# Mutating a minibinder against MSS4

The target is the guanine nucleotide exchange factor MSS4 from Pancrustacea.

Target sequence: MPDCSENYENEISEGHNVRSIKCKFCNSIILKPSVASFTTVQFQLPLMKQTGGTNHPETEELSLFWMVTDMLMFENVGFSNTVGNNKYLTCADCEAGPIGYYDLSSKKSYVALSRVKHC

Starting binder sequence: GRRRRMLLERESEDGLYRFKITRNENGKIIVQMAVEDAGEEYPFTFVYKGKNIRRDVRELRRAAREKAREAESVREKIIEFFERFLEALAQ

Predicted starting complex, target first:
């Protein structure tokens, strides 16, 4: 159960992801090794659903994210309609999400560590 | 599984569009676009699940237009880009 562990020390090397980042449900690759930067930001992310999870009214606060500065670095990520200053990220293959968010102002994308697999 | 393949990556002449088209491990075509408008960059992803992209051009065109509706300020840029992409595929 990935929700039982908040220790991601072994997944971060020099601030980057050591391993591939993959969808929890279909195993499609989200980001290749070394592509993302680990960061801590506070964000209220809608609760995860297996399909169409970008419009769920209920949220939780998450703080541990993989950040990328170029949205084209993703392998299999979809983007929701704009909600405020953000778009939500989903697995493009199985549509599970939201796995993170995109900030229109900063042009940075954030994938929540707790919403993906590292393998 | 089938390995991921890069099919096309390109930036428009004016620098306002960037896109990447790949075939993922499950055989789907993933079209990723980044469209610049008024200092902001808008990401879009279109997933084509069919077998033959060249034969399904009409369906692809319709799906791209449906996806573009939500991005009112950049809708025409997205449609224009897809039309050029589809024309290139028809070669």

All structures and changes in binding described here are computed, not measured.

## G1S/R4N/E41L

In the binder's N-terminal loop, G1 has no lasting target contact, while R4 forms a salt bridge with target E75 and hydrogen bonds to its backbone and to N76. Binder E41, on strand 4, lies against target M71 and K107.

According to the structural model, G1S/R4N/E41L increases binding over the starting design and becomes the running best, on which further mutations are built. N4 keeps the hydrogen bonds without the salt bridge, and binder R3 now sits near the like-charged target K32. L41 keeps the old contacts, including a backbone hydrogen bond to target Y102. Leucine may suit the nonpolar parts of M71 and K107, though no mutation is tested alone.

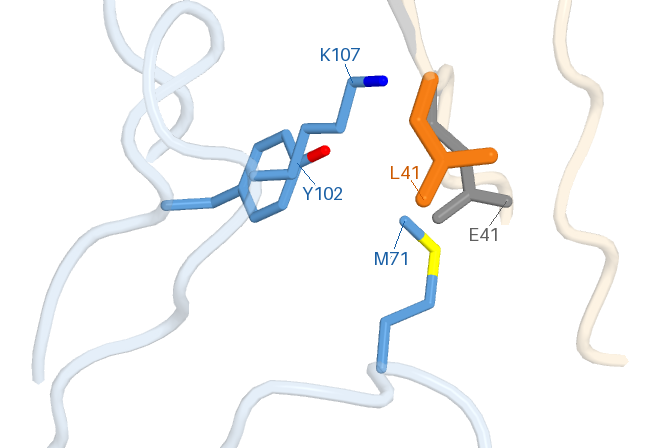
E41L beside target M71, Y102 and K107, with the old side chain gray, the new one orange and target residues blue. Throughout, dashed lines are the polar contacts of just the one model drawn; only those that persist from model to model count as bonds in the text.

## R2Y/N24E/K67R

Binder N24, on strand 2, hydrogen bonds to target N76 and D93. Loop residue R2 grazes target I29, and K67 in helix 1 grazes F79.

In the prediction, this change seems to hurt badly against the running best. None of the new residues holds a contact, and binder N4 loses its grip on target E75. Glutamate cannot donate hydrogen bonds as asparagine does and is probably repelled by D93, although binder K49 gains a salt bridge there.

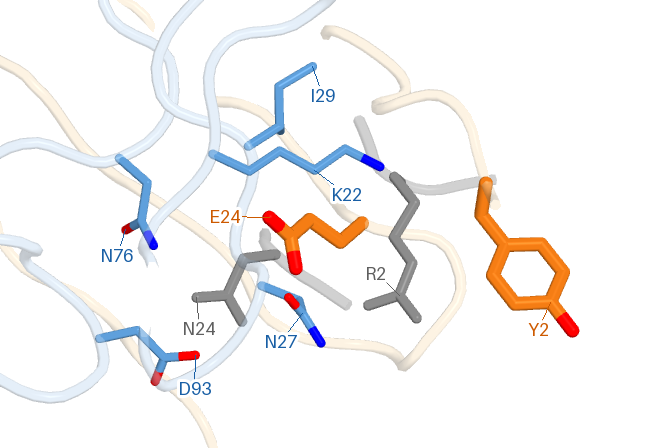
N24E and R2Y with target K22, N27, I29, N76 and D93.

## F19Q/V47M/E70R

Binder F19 (strand 2) brushes target L72, and V47 (strand 4) rests on A92. Binder loop residue E70 hydrogen bonds to target T82 and pairs with K87.

When these mutations are modeled, the complex is strongly destabilized. Q19 still brushes L72, M47 shifts to D93, and R70 only skims target N81. Reversing the charge facing K87 is a likely cost.

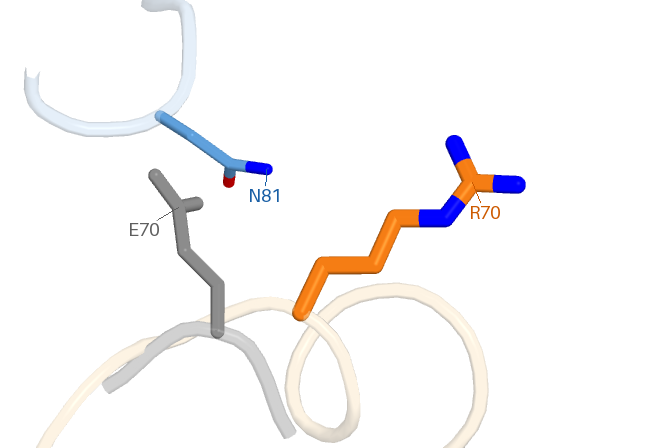
E70R near target N81, with the old binder laid onto the new pose.

## R18F/I30V/Q32R

Binder R18, on strand 2, forms a salt bridge with target D70 and leans on L72. On strand 3, I30 lightly touches target E75, N76 and A92, and Q32 hydrogen bonds to the backbone of F74.

The model predicts a large decrease in binding. It finds no reliable placement for the binder, so new contacts cannot be read. Phenylalanine cannot pair with D70, and arginine may be too long for position 32.

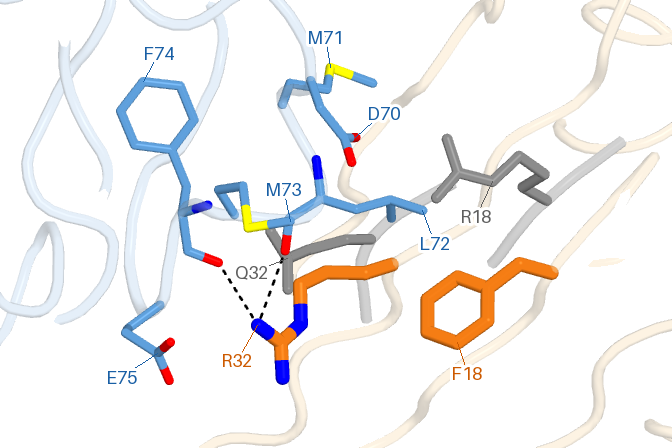
Q32R and R18F with target D70, M71, L72, M73, F74 and E75.

## R18I/I30M

This variant also replaces binder R18, the partner of target D70 and L72, and I30, which sits loosely by E75, N76 and A92.

The change seems to hurt predicted binding greatly. M30 reaches target N76, but I18 holds no contact and binder N4 slips from E75. Losing the D70 salt bridge is a plausible cause.

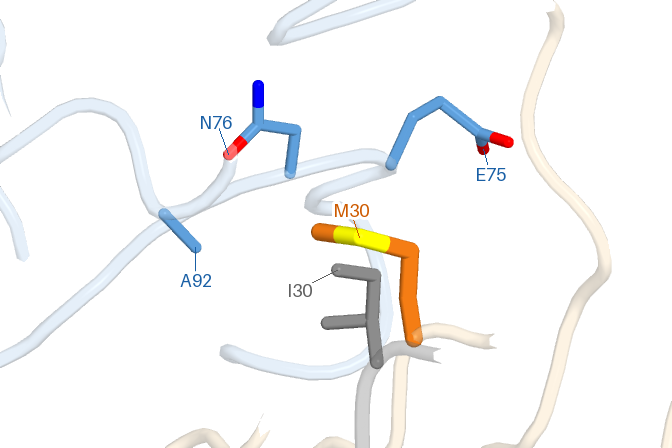
I30M with target E75, N76 and A92.

## R3E/I79V

Binder loop residue R3 lies against target K32, positive charge beside positive charge. Binder I79, in helix 2, makes no stable target contact.

When R3E/I79V is modeled, the complex is stabilized, and this variant becomes the running best. E3 forms a salt bridge with K32, and neighboring N4 adds a backbone hydrogen bond to target E75, while binder K20 loses its bond to F74. Turning repulsion into attraction is the likely reason, though V79, still without contacts, could act through the fold.

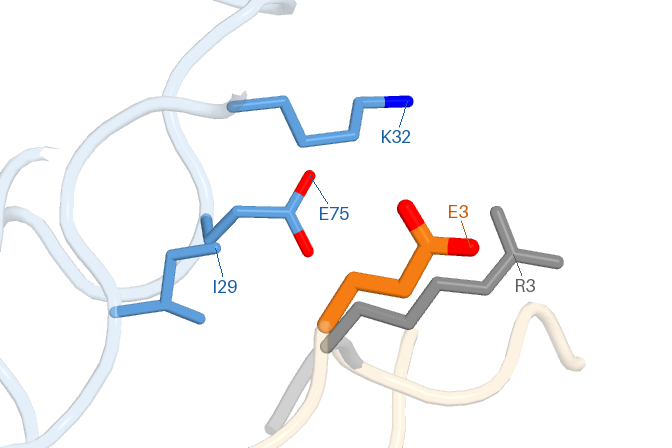
R3E with target I29, K32 and E75.

## E3D/N4F/R18M

Binder E3 pairs with target K32, N4 hydrogen bonds to E75 and N76, and R18 pairs with D70.

According to the model, these mutations sharply decrease binding. D3 and F4 both lose touch with the target, and M18 keeps only the L72 contact. Aspartate has a shorter reach than glutamate, phenylalanine has no amide, and methionine has no charge, so each could contribute.

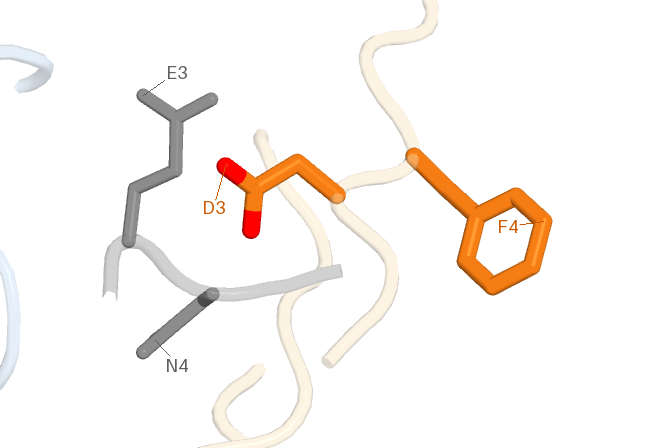
N4F and E3D, with the old binder laid onto the new pose and no target residue close enough to draw.

## R2W/V47M

Binder R2 grazes target I29, and V47 sits against A92.

The computed effect seems very harmful. W2 still only grazes I29, M47 meets A92 and D93 loosely, and binder K28 loses its hydrogen bond to the D93 backbone. The longer methionine may fit this spot poorly, though tryptophan could share the blame.

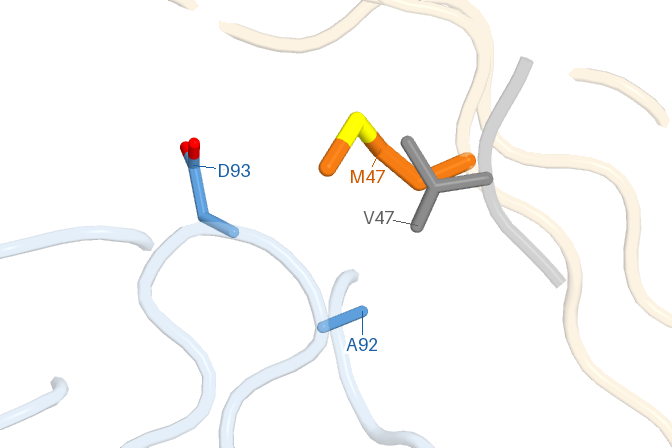
V47M with target A92 and D93.

## N4Y/N24E/N26Y

These binder asparagines all make hydrogen bonds: N4 to target E75 and N76, N24 to N76 and D93, and loop residue N26 to D93.

When the variant is modeled, the complex is greatly destabilized. Y4 lies against target I29 instead, Y26 holds no contact, and E24 puts a negative charge near D93. Binder E3 also loses target K32. These acidic patches appear to prefer small hydrogen bond donors.

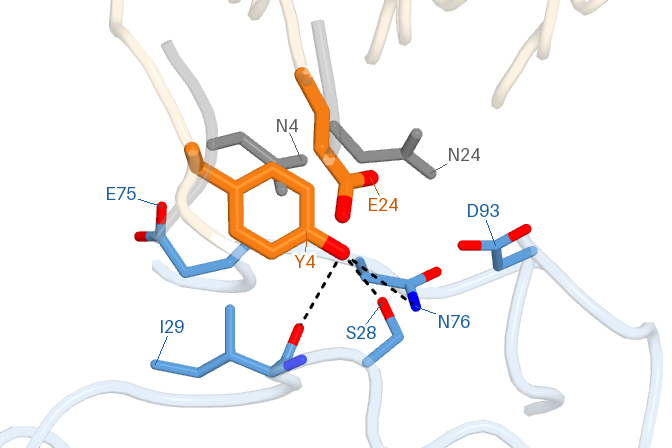
N4Y and N24E with target S28, I29, E75, N76 and D93.

## I30R/A34F

On binder strand 3, I30 skims target E75, N76 and A92, and A34 nestles against M71 and L72.

The structural model gives a large decrease in binding. R30 gains a salt bridge with target D93 and a hydrogen bond to the E75 backbone, but F34 touches only M71 and binder E3 loses K32. The larger side chains may displace the binder, so new bonds need not mean a better fit.

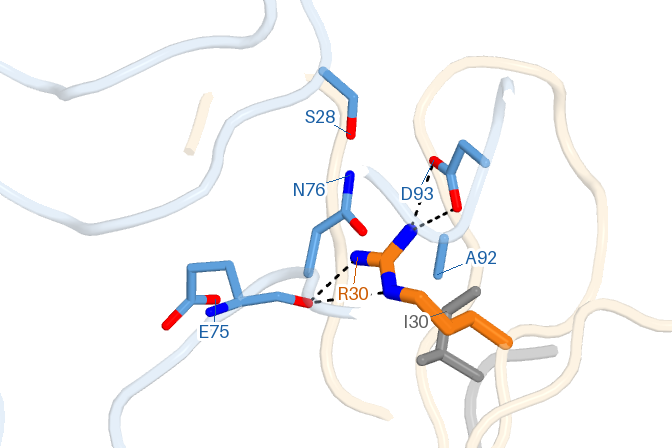
I30R with target S28, E75, N76, A92 and D93.

## S1E/E3R

In the running best, binder S1 hydrogen bonds to the backbone of target N27, and E3 pairs with K32.

This change seems to hurt in the prediction. E1 makes no lasting contact, R3 again faces a like charge, and binder N4 loses its added backbone bond to target E75. This fits a preference for glutamate at position 3, although the lost N27 bond may also count.

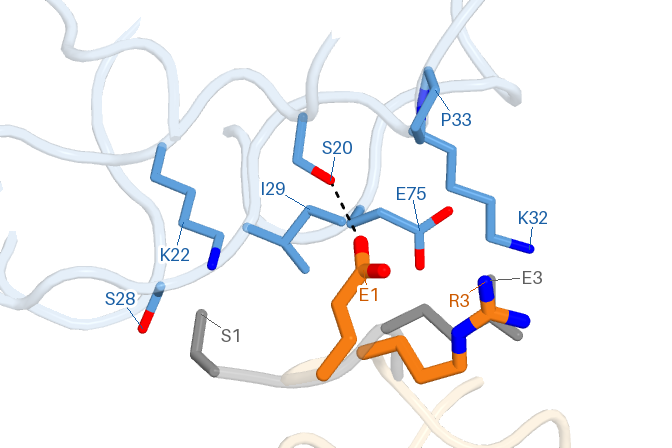
E3R and S1E with target S20, K22, S28, I29, K32, P33 and E75.

## N4S/E70A

Binder N4 holds target E75 and N76, while E70 engages T82 and K87.

When N4S/E70A is modeled, the complex is severely destabilized. S4 hydrogen bonds only to E75, A70 holds no contact, and binder E3 parts from K32. Both replacements are probably too short, and alanine also lacks the charge for K87.

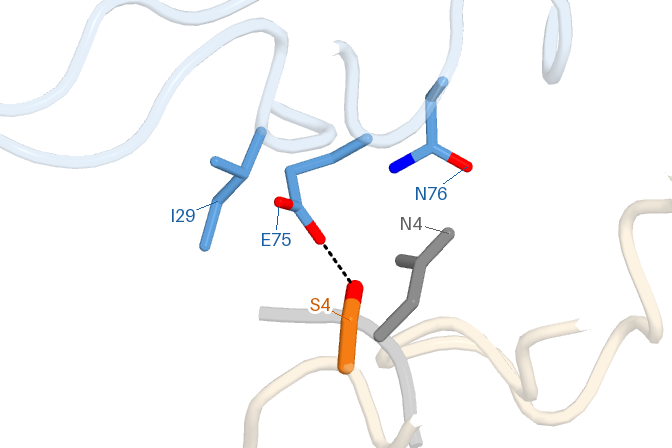
N4S with target I29, E75 and N76.

## S1N/F19L/Q32M

Binder S1 and Q32 hydrogen bond to the target backbone at N27 and F74 respectively, and F19 brushes L72.

According to the model, this variant decreases binding. N1 and L19 hold no contacts, while M32 settles against target M71, L72 and F74. That nonpolar contact apparently does not make up for the lost hydrogen bonds or any effect of F19L on the fold.

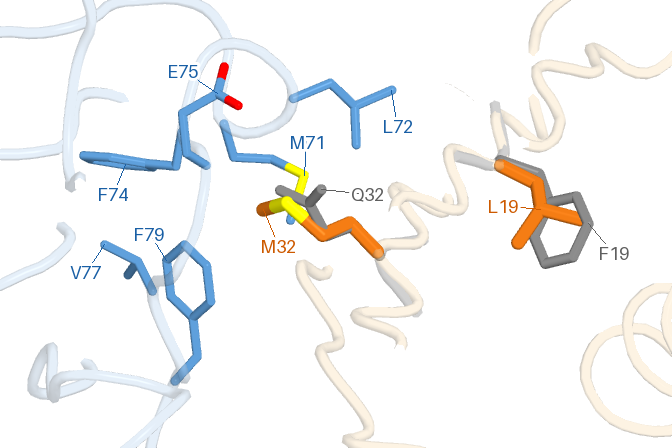
Q32M and F19L with target M71, L72, F74, E75, V77 and F79.

## L16N/V47T

Binder loop residue L16 has no stable target contact, and V47 rests on target A92.

The change seems to do little to predicted binding, and the running best stays. N16 remains out of contact, while T47 hydrogen bonds to the A92 backbone. Threonine is branched and sized like valine, which may explain why it is tolerated where both methionine variants fare poorly.

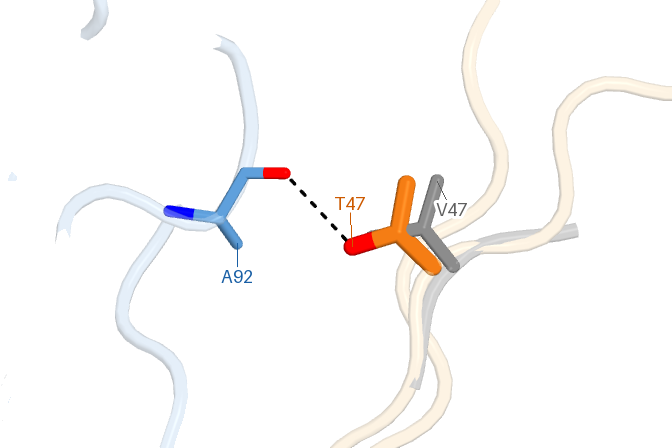
V47T with target A92.

## E3D/K20E/I30L

Binder E3 pairs with target K32, K20 on strand 2 hydrogen bonds to the L72 backbone, and I30 lightly meets E75, N76 and A92.

When these mutations are modeled, the complex is heavily destabilized, and no dependable binding arrangement emerges. One possible cause is E20, which cannot donate a side-chain hydrogen bond and would add negative charge near target E75.

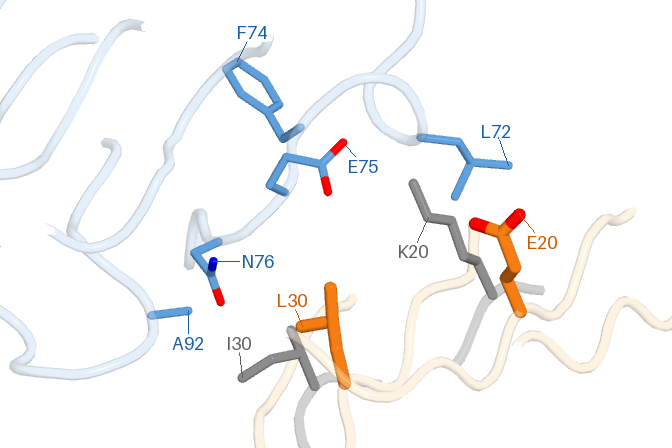
I30L and K20E with target L72, F74, E75, N76 and A92.

## S1G/R2P/R54K

Binder S1 bonds to target N27, R2 grazes I29, and R54 in helix 1 has no lasting contact.

The model predicts decreased binding. G1 loses the N27 bond, P2 skims target K22 and I29, and K54 stays out of contact. The missing hydroxyl or proline's constraint on the loop may be responsible.

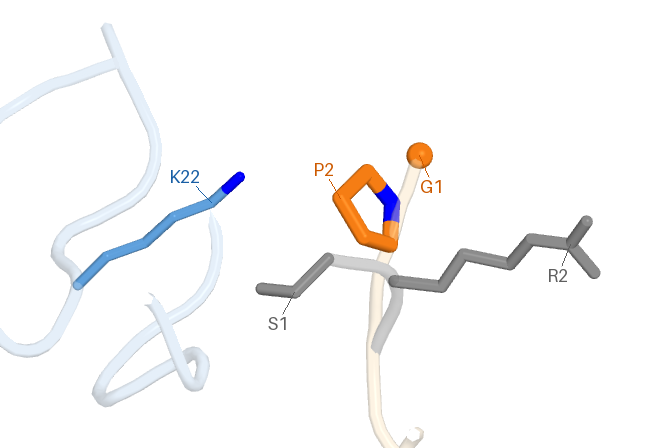
S1G and R2P near target K22, with the old binder laid onto the new pose.

## E3A/E70L

Binder E3 forms a salt bridge with target K32, and E70 forms one with K87 while hydrogen bonding to T82.

This change seems to hurt the computed binding. A3 still touches K32 but offers no charge, and L70 holds no contact. Losing the partners of these lysines is the likely reason.

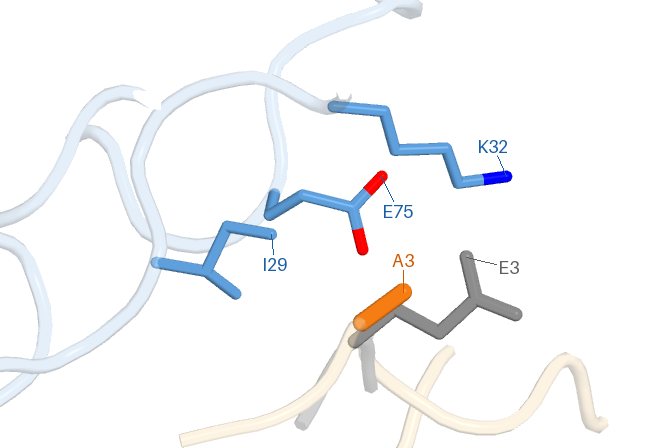
E3A with target I29, K32 and E75.

## What the predictions favor

The overall best design carries G1S/R3E/R4N/E41L/I79V and is predicted to bind far better than the start, with a confidently modeled interface.

Final binder sequence: SRENRMLLERESEDGLYRFKITRNENGKIIVQMAVEDAGELYPFTFVYKGKNIRRDVRELRRAAREKAREAESVREKIVEFFERFLEALAQ

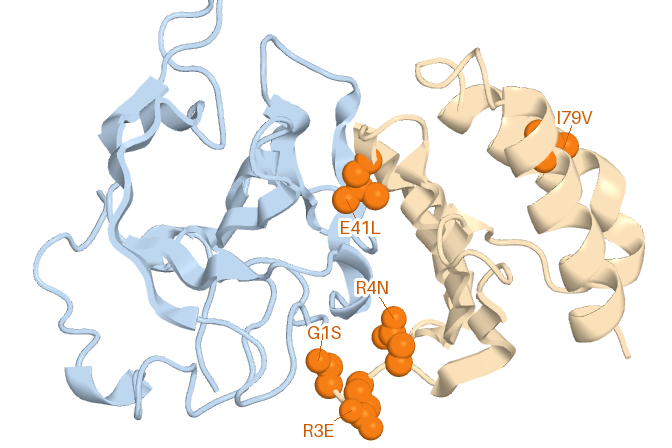
The final complex, with the target pale blue, the binder pale orange and side chains that differ from the start as orange spheres.

The predictions favor complementary charges: binder E3 for target K32, E70 for K87, R18 for D70 and K28 for D93. They also favor hydrogen bond donors, with binder N4, N24 and N26 serving target E75, N76 and D93, and binder S1, K20, Q32 and T45 reaching the target backbone.

Nonpolar contacts complete the modeled interface. Binder A34 meets target M71 and L72, L41 lies along K107, and P43, never varied, sits among M71, F79, K87 and Y102. Position 47 appears to suit a small branched residue, valine or threonine, against target A92.

The predictions argue against like charges facing target K32, K87 or D93, against removing the salt bridges to K32, D70 and K87, and against bulky replacements at binder positions 4, 34 and 47. Every variant replacing binder I30 also fares poorly. Because mutations always come in groups, these preferences remain inferences.